Engineer: The target is the PKD domain-containing protein from Streptomyces, and the binder is a nanobody.

Target sequence: TVRAGRPPAGEEPTASFTVFCMQDVCDFDARRSSDPDGDIASYAWDFGDGTGGSGATVSHRYPAAQQNYTVRLTVTDTAGHTGTATRTLQCWNLGTSAFCFPR

Starting binder sequence: EVQLVESGGGVVQPGGSLRLSCVASRITRPLFLMAWYRQTPGNQRDWLATIALNSYTDYADSVKGRFTVSRDNAKNTVYLQMNSLRPEDTALYYCRDVRGNYWGQGTLVTVSS

Backbone model:
């Protein structure tokens, strides 16, 4: 189906998040995201490892692997407008678990 | 409390080379992952390279082929060999103990024609 016309740029939400990793478990906090015209209705995460999550704050365990992951947050406001933010995590294999950090 | 001291920065012409050093002291455990970053005024620190204790490395695309990270574990020193320098490489360069999240004070590299 065809999407409705795009509203003026100033009405789109701004996605923003912080990340803190403790070894292979990373905590993501999107509560700094904002919308000039209303509240944020949803938070969607792509963790870059083939998995996803939802919510303003999420926790995720990465596989014991040597790999970089692009994490993408998509926020959607109550009017259906979206904004995105990304961050790359570098994960290093320590044997039984990874050690990850945002680069 | 690990202490990191960078050195080797200076002024160099485009196309030139510099080798930065990061000497670690007050070490209570192995420095498993060490990294180099750089920062220009008004911007966040940019990741450049990571080196593990076993000398496995990874590089940012912007410096791959021009910069080489290495380490001498007997001297608790990590190096950044920077070749083919460009004006956009001008920055304050930091060494980081990634697992402990300790940073050095930085060493300034200026690339000017």
């Amino acid at each position: 189906t065809v999407r409705a016309g795009r509203p003026p740029a100033g009405e789109e939400p701004t996605a923003s998040f912080t990340v803190f990793c403790m070894q292979d478990v990373c905590d993501f906090d999107a509560r700094r995201s904002s919308d000039p015209d209303g509240d944020i209705a949803s938070y969607a995460w792509d963790f870059g490892d083939g998995t996803g999550g939802s919510g303003a704050t999420v926790s995720h365990r990465y596989p014991a692997a040597q790999q970089n992951y692009t994490v993408r947050l998509t926020v959607t406001d109550t009017a259906g407008h979206t904004g995105t933010a990304t961050r790359t995590l570098q994960c290093w294999n320590l044997g039984t678990s990874a050690f990850c950090f945002p680069r | 409390e690990v202490q990191l001291v960078e050195s080797g920065g200076g002024v160099v012409q485009p196309g030139g080379s510099l080798r930065l050093s990061c000497v670690a002291s007050r070490i209570t455990r192995p420095l498993f992952l060490m990294a180099w970053y750089r920062q220009t005024p008004g911007n966040q620190r940019d990741w450049l390279a990571t080196i593990a204790l076993n000398s496995y490395t990874d590089y940012a695309d912007s410096v791959k082929g021009r910069f080489t990270v290495s380490r001498d574990n007997a001297k608790n020193t990590v190096y950044l060999q920077m070749n083919s320098l460009r004006p956009e490489d001008t920055a304050l360069y930091y060494c980081r103990d990634v697992r402990g999240n300790y940073w050095g004070q930085g060493t300034l590299v200026t690339v000017s024609s």

Everything here, structures and outcomes alike, is computed rather than measured: binding is predicted from how a model scores the interface.

Engineer: The first variant carries Phe32→Ile and Leu33→Gln in CDR1, plus Thr57→Ser in CDR2. How does it compare with the starting design?

Analyst: It is a much poorer predicted binder, so the start remains the baseline. Counting residues sequentially along each chain, the baseline's Phe32 packs against target Leu94, Leu33 against target Trp92 and Phe99, and Thr57 only grazes Trp92. The variant has no reliable modelled placement, so its new contacts can't be read. Polar Gln33 may suit those aromatic target residues poorly, but the three edits can't be separated.

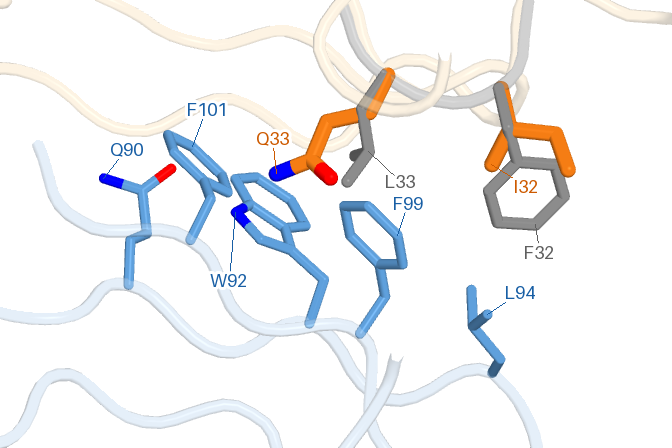
Close-up of Leu33→Gln and Phe32→Ile, laid onto the earlier design's pose, with the old side chains gray, the new ones orange and target residues including Trp92, Leu94 and Phe99 blue. The close-ups each come from a single predicted structure, whose polar contacts are dashed; a bond that most other predictions lack is treated as absent in the text.

Engineer: Next, Ala52→Val and Asp58→Ile in CDR2, with Arg99→Glu in CDR3?

Analyst: These edits together are expected to reduce affinity sharply, and the baseline stays. There, the binder's Ala52 lies against target Trp92, Asp58 hydrogen-bonds to target Asn68 while also touching Trp92, and Arg99 packs on target Phe99. None of the replacements can be placed with confidence. Isoleucine's side chain cannot hydrogen-bond, so losing the link to Asn68 may contribute.

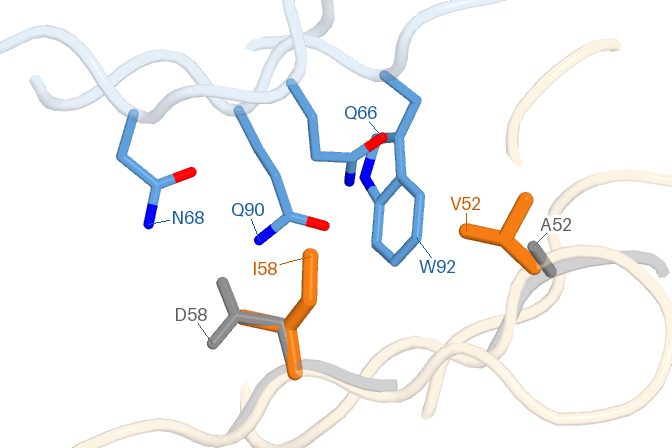
Close-up of Asp58→Ile and Ala52→Val, laid onto the earlier design's pose, with target residues Gln66, Asn68, Gln90 and Trp92.

Engineer: What about Leu33→Ala in CDR1, Thr50→Trp in CDR2 and Arg99→Met in CDR3?

Analyst: The modelled interaction gets much weaker, so nothing carries over. In the baseline, Leu33 meets target Trp92 and Phe99, Thr50 hydrogen-bonds to target Gln90 and packs on Trp92, and Arg99 sits on Phe99. The model can't settle where the new side chains go. Ala33 is probably too small to fill leucine's place, though bulky Trp50 could equally be at fault.

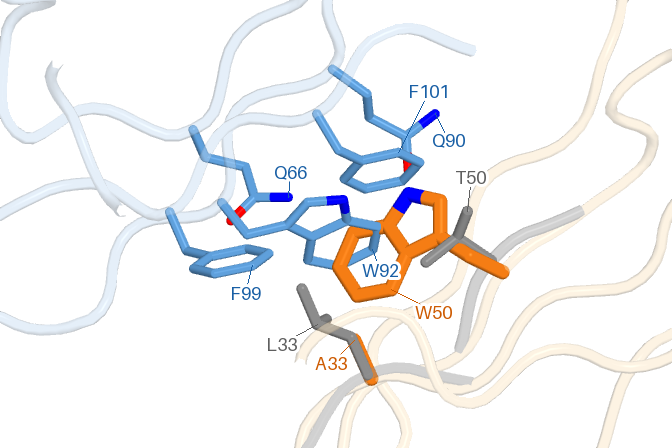
Close-up of Thr50→Trp and Leu33→Ala, laid onto the earlier design's pose, with target residues including Gln90, Trp92 and Phe99.

Engineer: Then Leu33→Met in CDR1, with Thr57→Leu and Asp58→Ser in CDR2?

Analyst: Expected to hurt, and badly; the baseline is unchanged. The same Leu33 packing and Asp58 hydrogen bond are at stake, while Thr57 has little contact to lose. Again no trustworthy pose emerges. Serine is shorter than aspartate and may reach Asn68 less well, but that is only one candidate among three edits.

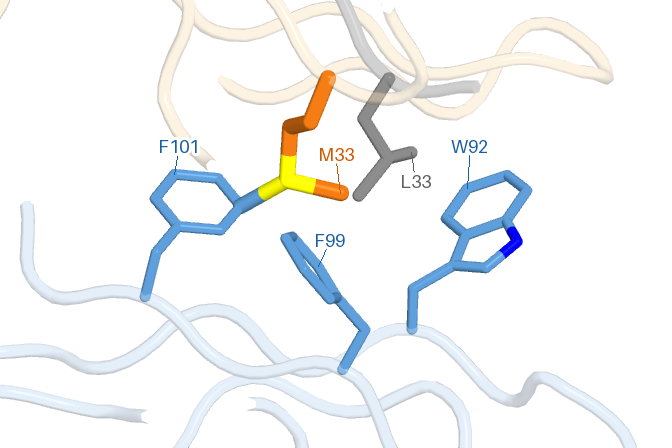
Close-up of Leu33→Met, with target residues Trp92, Phe99 and Phe101.

Engineer: Now Phe32→Met in CDR1, Asp58→Met in CDR2 and Arg99→Leu in CDR3?

Analyst: This is a much better predicted binder and becomes the baseline, carrying Met32, Met58 and Leu99 forward. Met32 keeps the packing on target Leu94, and Leu99 keeps that on target Phe99. Position 58 changes most: it gives up the hydrogen bond to Asn68, stays on Trp92, and adds target Gln66, Gln67 and Gln90. The unedited Leu33 also gains target Phe101. A long, flexible methionine plausibly covers more surface than aspartate, but the gain belongs to the three edits jointly.

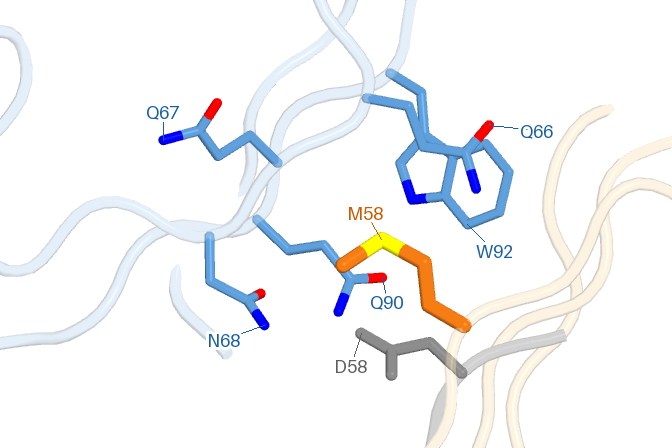
Close-up of Asp58→Met, with target residues Gln66, Gln67, Asn68, Gln90 and Trp92.

Engineer: On that new baseline, Leu33→Met in CDR1 with Tyr56→His in CDR2?

Analyst: Affinity is expected to drop heavily, so both edits are left out. Here the pose is readable. Met33 stays on target Trp92 but loses Phe101, and neighbouring Met32 loses Leu94. His56, like Tyr56, makes only slight contact with target Gln66 and Trp92. The weaker CDR1 packing is the likelier reason, although position 56 isn't cleared.

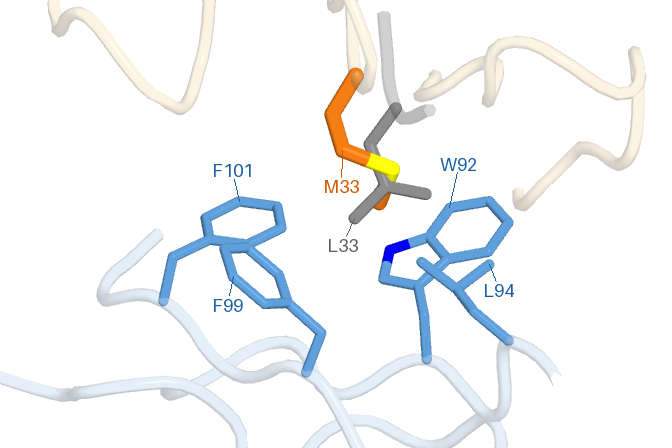
Close-up of Leu33→Met, with target residues Trp92, Leu94, Phe99 and Phe101.

Engineer: And Leu33→Tyr in CDR1 paired with Thr50→His in CDR2?

Analyst: Much weaker in the model, and the baseline holds. Leu33 had been packing on target Trp92 and Phe101, and Thr50 had combined a hydrogen bond to Gln90 with packing on Trp92. With both replaced, no dependable placement is found. Both new side chains are larger, so crowding is a reasonable guess.

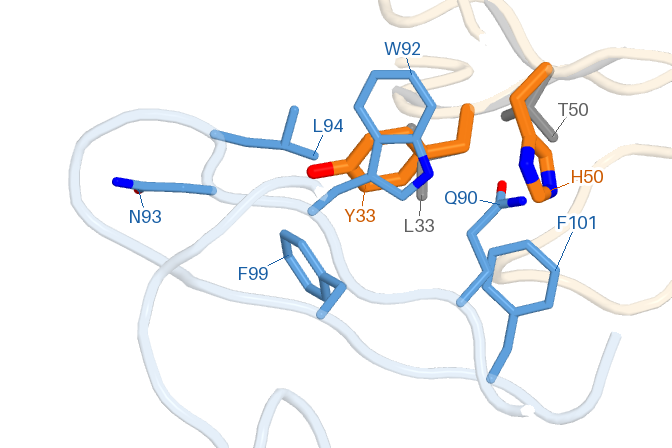
Close-up of Leu33→Tyr and Thr50→His, laid onto the earlier design's pose, with target residues including Gln90, Trp92 and Phe101.

Engineer: Tyr56→His in CDR2, with Arg96→Lys and Leu99→Phe in CDR3?

Analyst: A poorer predicted binder, though not drastically so; the baseline stays. The binder's Phe99 keeps target Phe99 and even adds Leu94. Meanwhile Met32 loses its own hold on Leu94, and Lys96 keeps a faint touch on target Pro102 but not on Phe101. Perhaps the larger Phe99 displaces Met32 from Leu94, so one contact is traded for another.

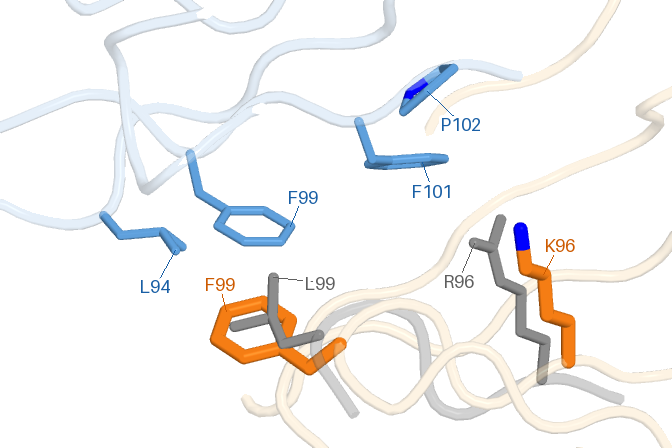
Close-up of Leu99→Phe and Arg96→Lys, with target residues Leu94, Phe99, Phe101 and Pro102.

Engineer: Two CDR2 edits next: Thr50→Val and Ala52→Asn?

Analyst: Predicted affinity falls steeply, and neither edit is kept. Both baseline residues pack on target Trp92, and Thr50 also hydrogen-bonds to Gln90. The variant's pose is too uncertain to show what replaces them. Valine lacks threonine's hydroxyl, so the loss of that hydrogen bond may matter, with Asn52 a possible second cause.

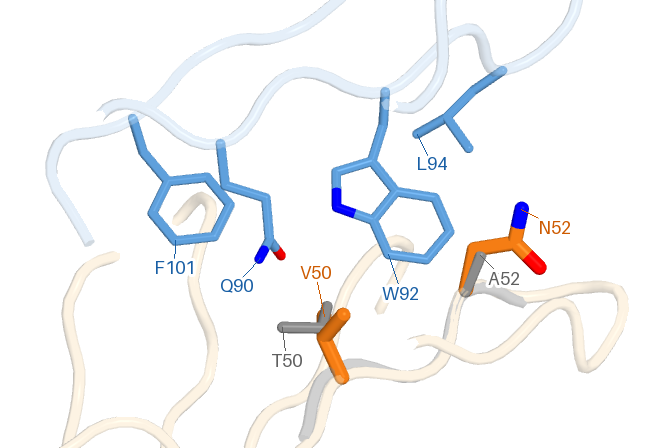
Close-up of Thr50→Val and Ala52→Asn, laid onto the earlier design's pose, with target residues Gln90, Trp92, Leu94 and Phe101.

Engineer: Met58→Ile in CDR2 together with Gly100→Asn in CDR3?

Analyst: The pair is expected to hurt a great deal, so Met58 and Gly100 remain. The binder moves to a different pose: Ile58 now packs on target Phe20, Met22 and Phe99 instead of Gln66, Gln67, Gln90 and Trp92. Met32 also loses Leu94. Position 100 has no steady contact before or after. Shorter, branched isoleucine may not span methionine's patch.

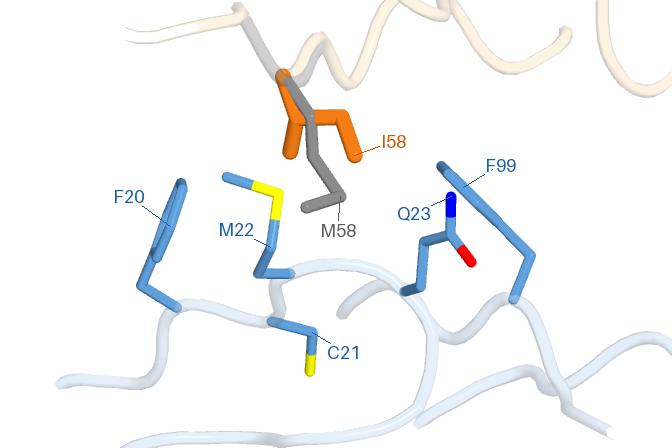
Close-up of Met58→Ile, with the old binder laid onto the new pose and target residues including Phe20, Met22 and Phe99.

Engineer: Three at once in CDR2: Thr50→Leu, Ala52→Leu and Thr57→Met?

Analyst: The modelled interaction becomes far weaker; the baseline is kept. Thr50 and Ala52 supply the contacts with target Gln90 and Trp92 already described, and Thr57 hydrogen-bonds to target Gln66 through its backbone. No confident arrangement survives the edits. Leu50 cannot replace threonine's side-chain hydrogen bond, one plausible cost among several.

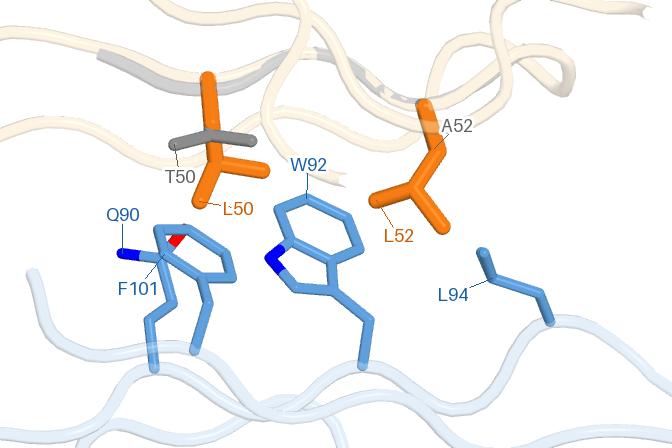
Close-up of Thr50→Leu and Ala52→Leu, laid onto the earlier design's pose, with target residues Gln90, Trp92, Leu94 and Phe101.

Engineer: Ala52→Val and Met58→Phe in CDR2, plus Leu99→Ser in CDR3?

Analyst: A far poorer predicted binder, so all three baseline residues stay. Ala52 touches target Trp92, Met58 spreads over the three glutamines and Trp92, and Leu99 packs on Phe99. What the variant does instead is unclear from its model. Small, polar Ser99 probably loses packing against Phe99, but the other edits may share the blame.

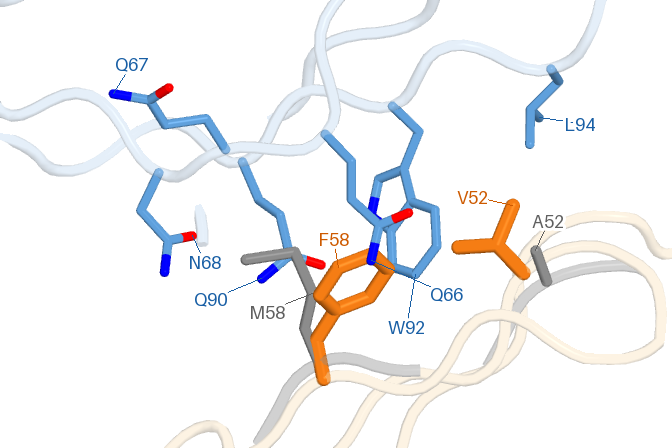
Close-up of Met58→Phe and Ala52→Val, laid onto the earlier design's pose, with target residues including Gln66, Gln67, Gln90 and Trp92.

Engineer: In CDR3 alone, Arg96→Asn and Leu99→Ile?

Analyst: Affinity is predicted to suffer severely, and the baseline stands. Arg96 only skims target Phe101 and Pro102, while Leu99 packs on Phe99. The new pose is not reliable. Isoleucine is as hydrophobic as leucine, so the contacts don't explain so large a loss.

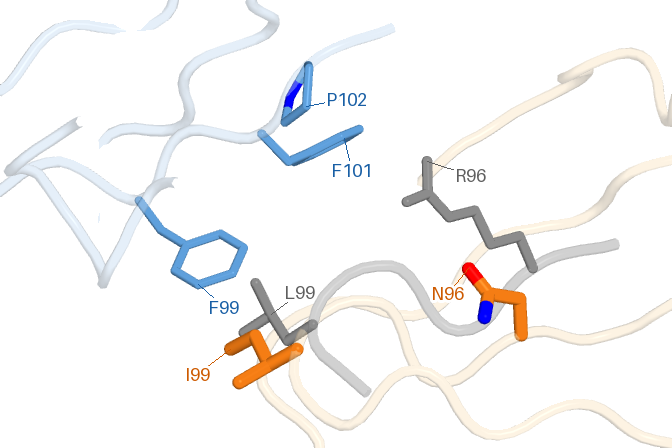
Close-up of Leu99→Ile and Arg96→Asn, with target residues Phe99, Phe101 and Pro102.

Engineer: Back in CDR2, Ala52→Gln with Tyr56→Glu?

Analyst: Weaker in the model, by a clear but not extreme margin; neither edit carries forward. Gln52 keeps target Trp92 and gains Leu94, and Glu56 is as marginal as Tyr56 near Gln66 and Trp92. Elsewhere, Leu33 loses Phe101. That lost hydrophobic contact may outweigh the one gained by a polar side chain.

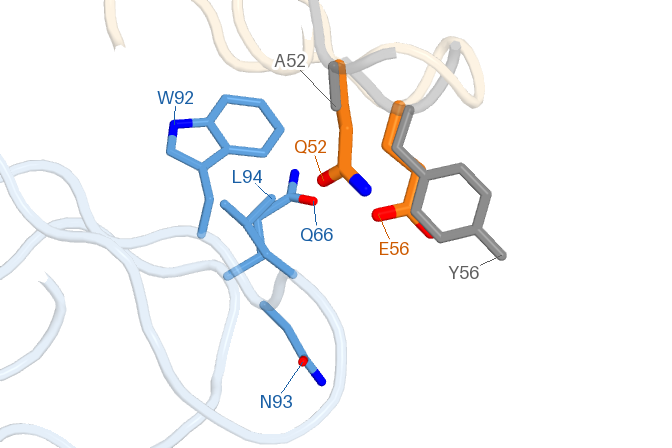
Close-up of Ala52→Gln and Tyr56→Glu, with target residues Gln66, Trp92, Asn93 and Leu94.

Engineer: Ala52→Asp and Met58→Asp, also in CDR2?

Analyst: Expected to reduce affinity, plainly rather than drastically, so the baseline keeps Ala52 and Met58. Asp58 recovers the hydrogen bond to target Asn68 and stays on Trp92, but gives up Gln66, Gln67 and Gln90. Asp52 remains on Trp92. Val98 gains Phe99 and Leu99 gains Leu94, while Leu33 loses Phe101. Short, charged Asp58 probably can't match methionine's coverage.

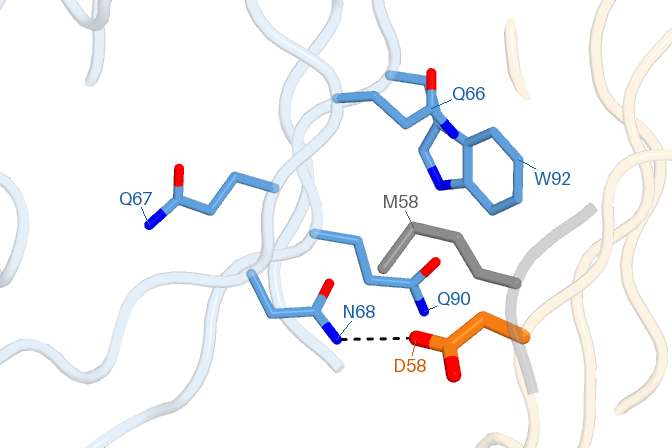
Close-up of Met58→Asp, with target residues Gln66, Gln67, Asn68, Gln90 and Trp92.

Engineer: And Tyr56→Gln with Thr57→Asn, neighbours in CDR2?

Analyst: A better predicted binder, by a plain margin, and the new baseline with both edits included. Gln56 trades tyrosine's loose contact with target Gln66 and Trp92 for a hydrogen bond to Gln66. Asn57 keeps the backbone hydrogen bond to the same residue. A polar side chain plausibly suits polar Gln66, though the edits aren't tested apart.

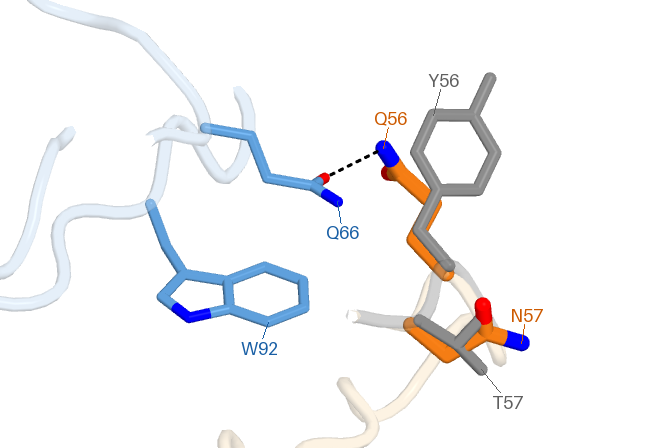
Close-up of Thr57→Asn and Tyr56→Gln, with target residues Gln66 and Trp92.

Engineer: Which design finishes best?

Analyst: This last one, with Met32, Gln56, Asn57, Met58 and Leu99. It is a much better predicted binder than the start, though its modelled interface earns only moderate confidence.

Final binder sequence: EVQLVESGGGVVQPGGSLRLSCVASRITRPLMLMAWYRQTPGNQRDWLATIALNSQNMYADSVKGRFTVSRDNAKNTVYLQMNSLRPEDTALYYCRDVLGNYWGQGTLVTVSS

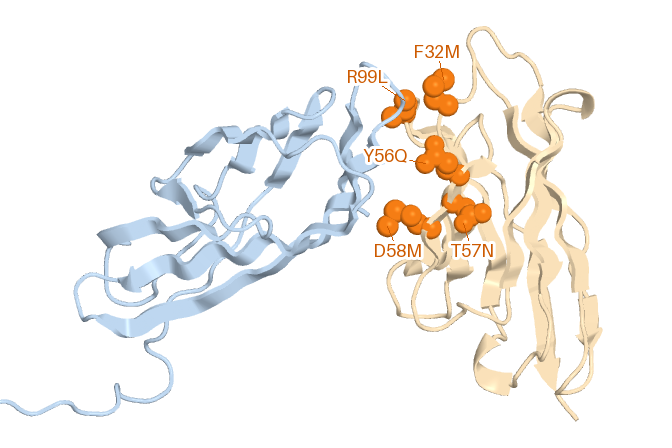
The whole final complex, with the target pale blue, the binder pale orange and the side chains that differ from the start shown as orange spheres.

Engineer: So what does this target want from a binder?

Analyst: The predictions favor a hydrophobic core around target Trp92, Leu94, Phe99 and Phe101, with polar contacts at its glutamine-rich edge. In CDR1, Met32 covers Leu94, and Leu33 reaches Trp92, Leu94 and Phe101. Every variant replacing Leu33, whether with Gln, Ala, Met or Tyr, does much worse, always alongside other edits.

In CDR2, Thr50 pairs a hydrogen bond to Gln90 with packing on Trp92; Trp, His, Val and Leu all appear in much weaker variants. Small Ala52 looks best left alone, since Val, Asn, Leu, Gln and Asp each come with a loss. Position 58 favors long, flexible Met over Ile, Phe or Asp, while Gln56 and the backbone at Asn57 serve Gln66.

In CDR3, Leu99 suits target Phe99; variants with Glu, Met, Phe, Ser or Ile there all fall short. Trp47 and Val98 also make contacts, but neither is tested. The main things to avoid are disturbing Leu33, Thr50 or Ala52, and giving up Met58's broad coverage for a single hydrogen bond. Because edits always come in groups, these are preferences for whole combinations, not proven effects of single residues.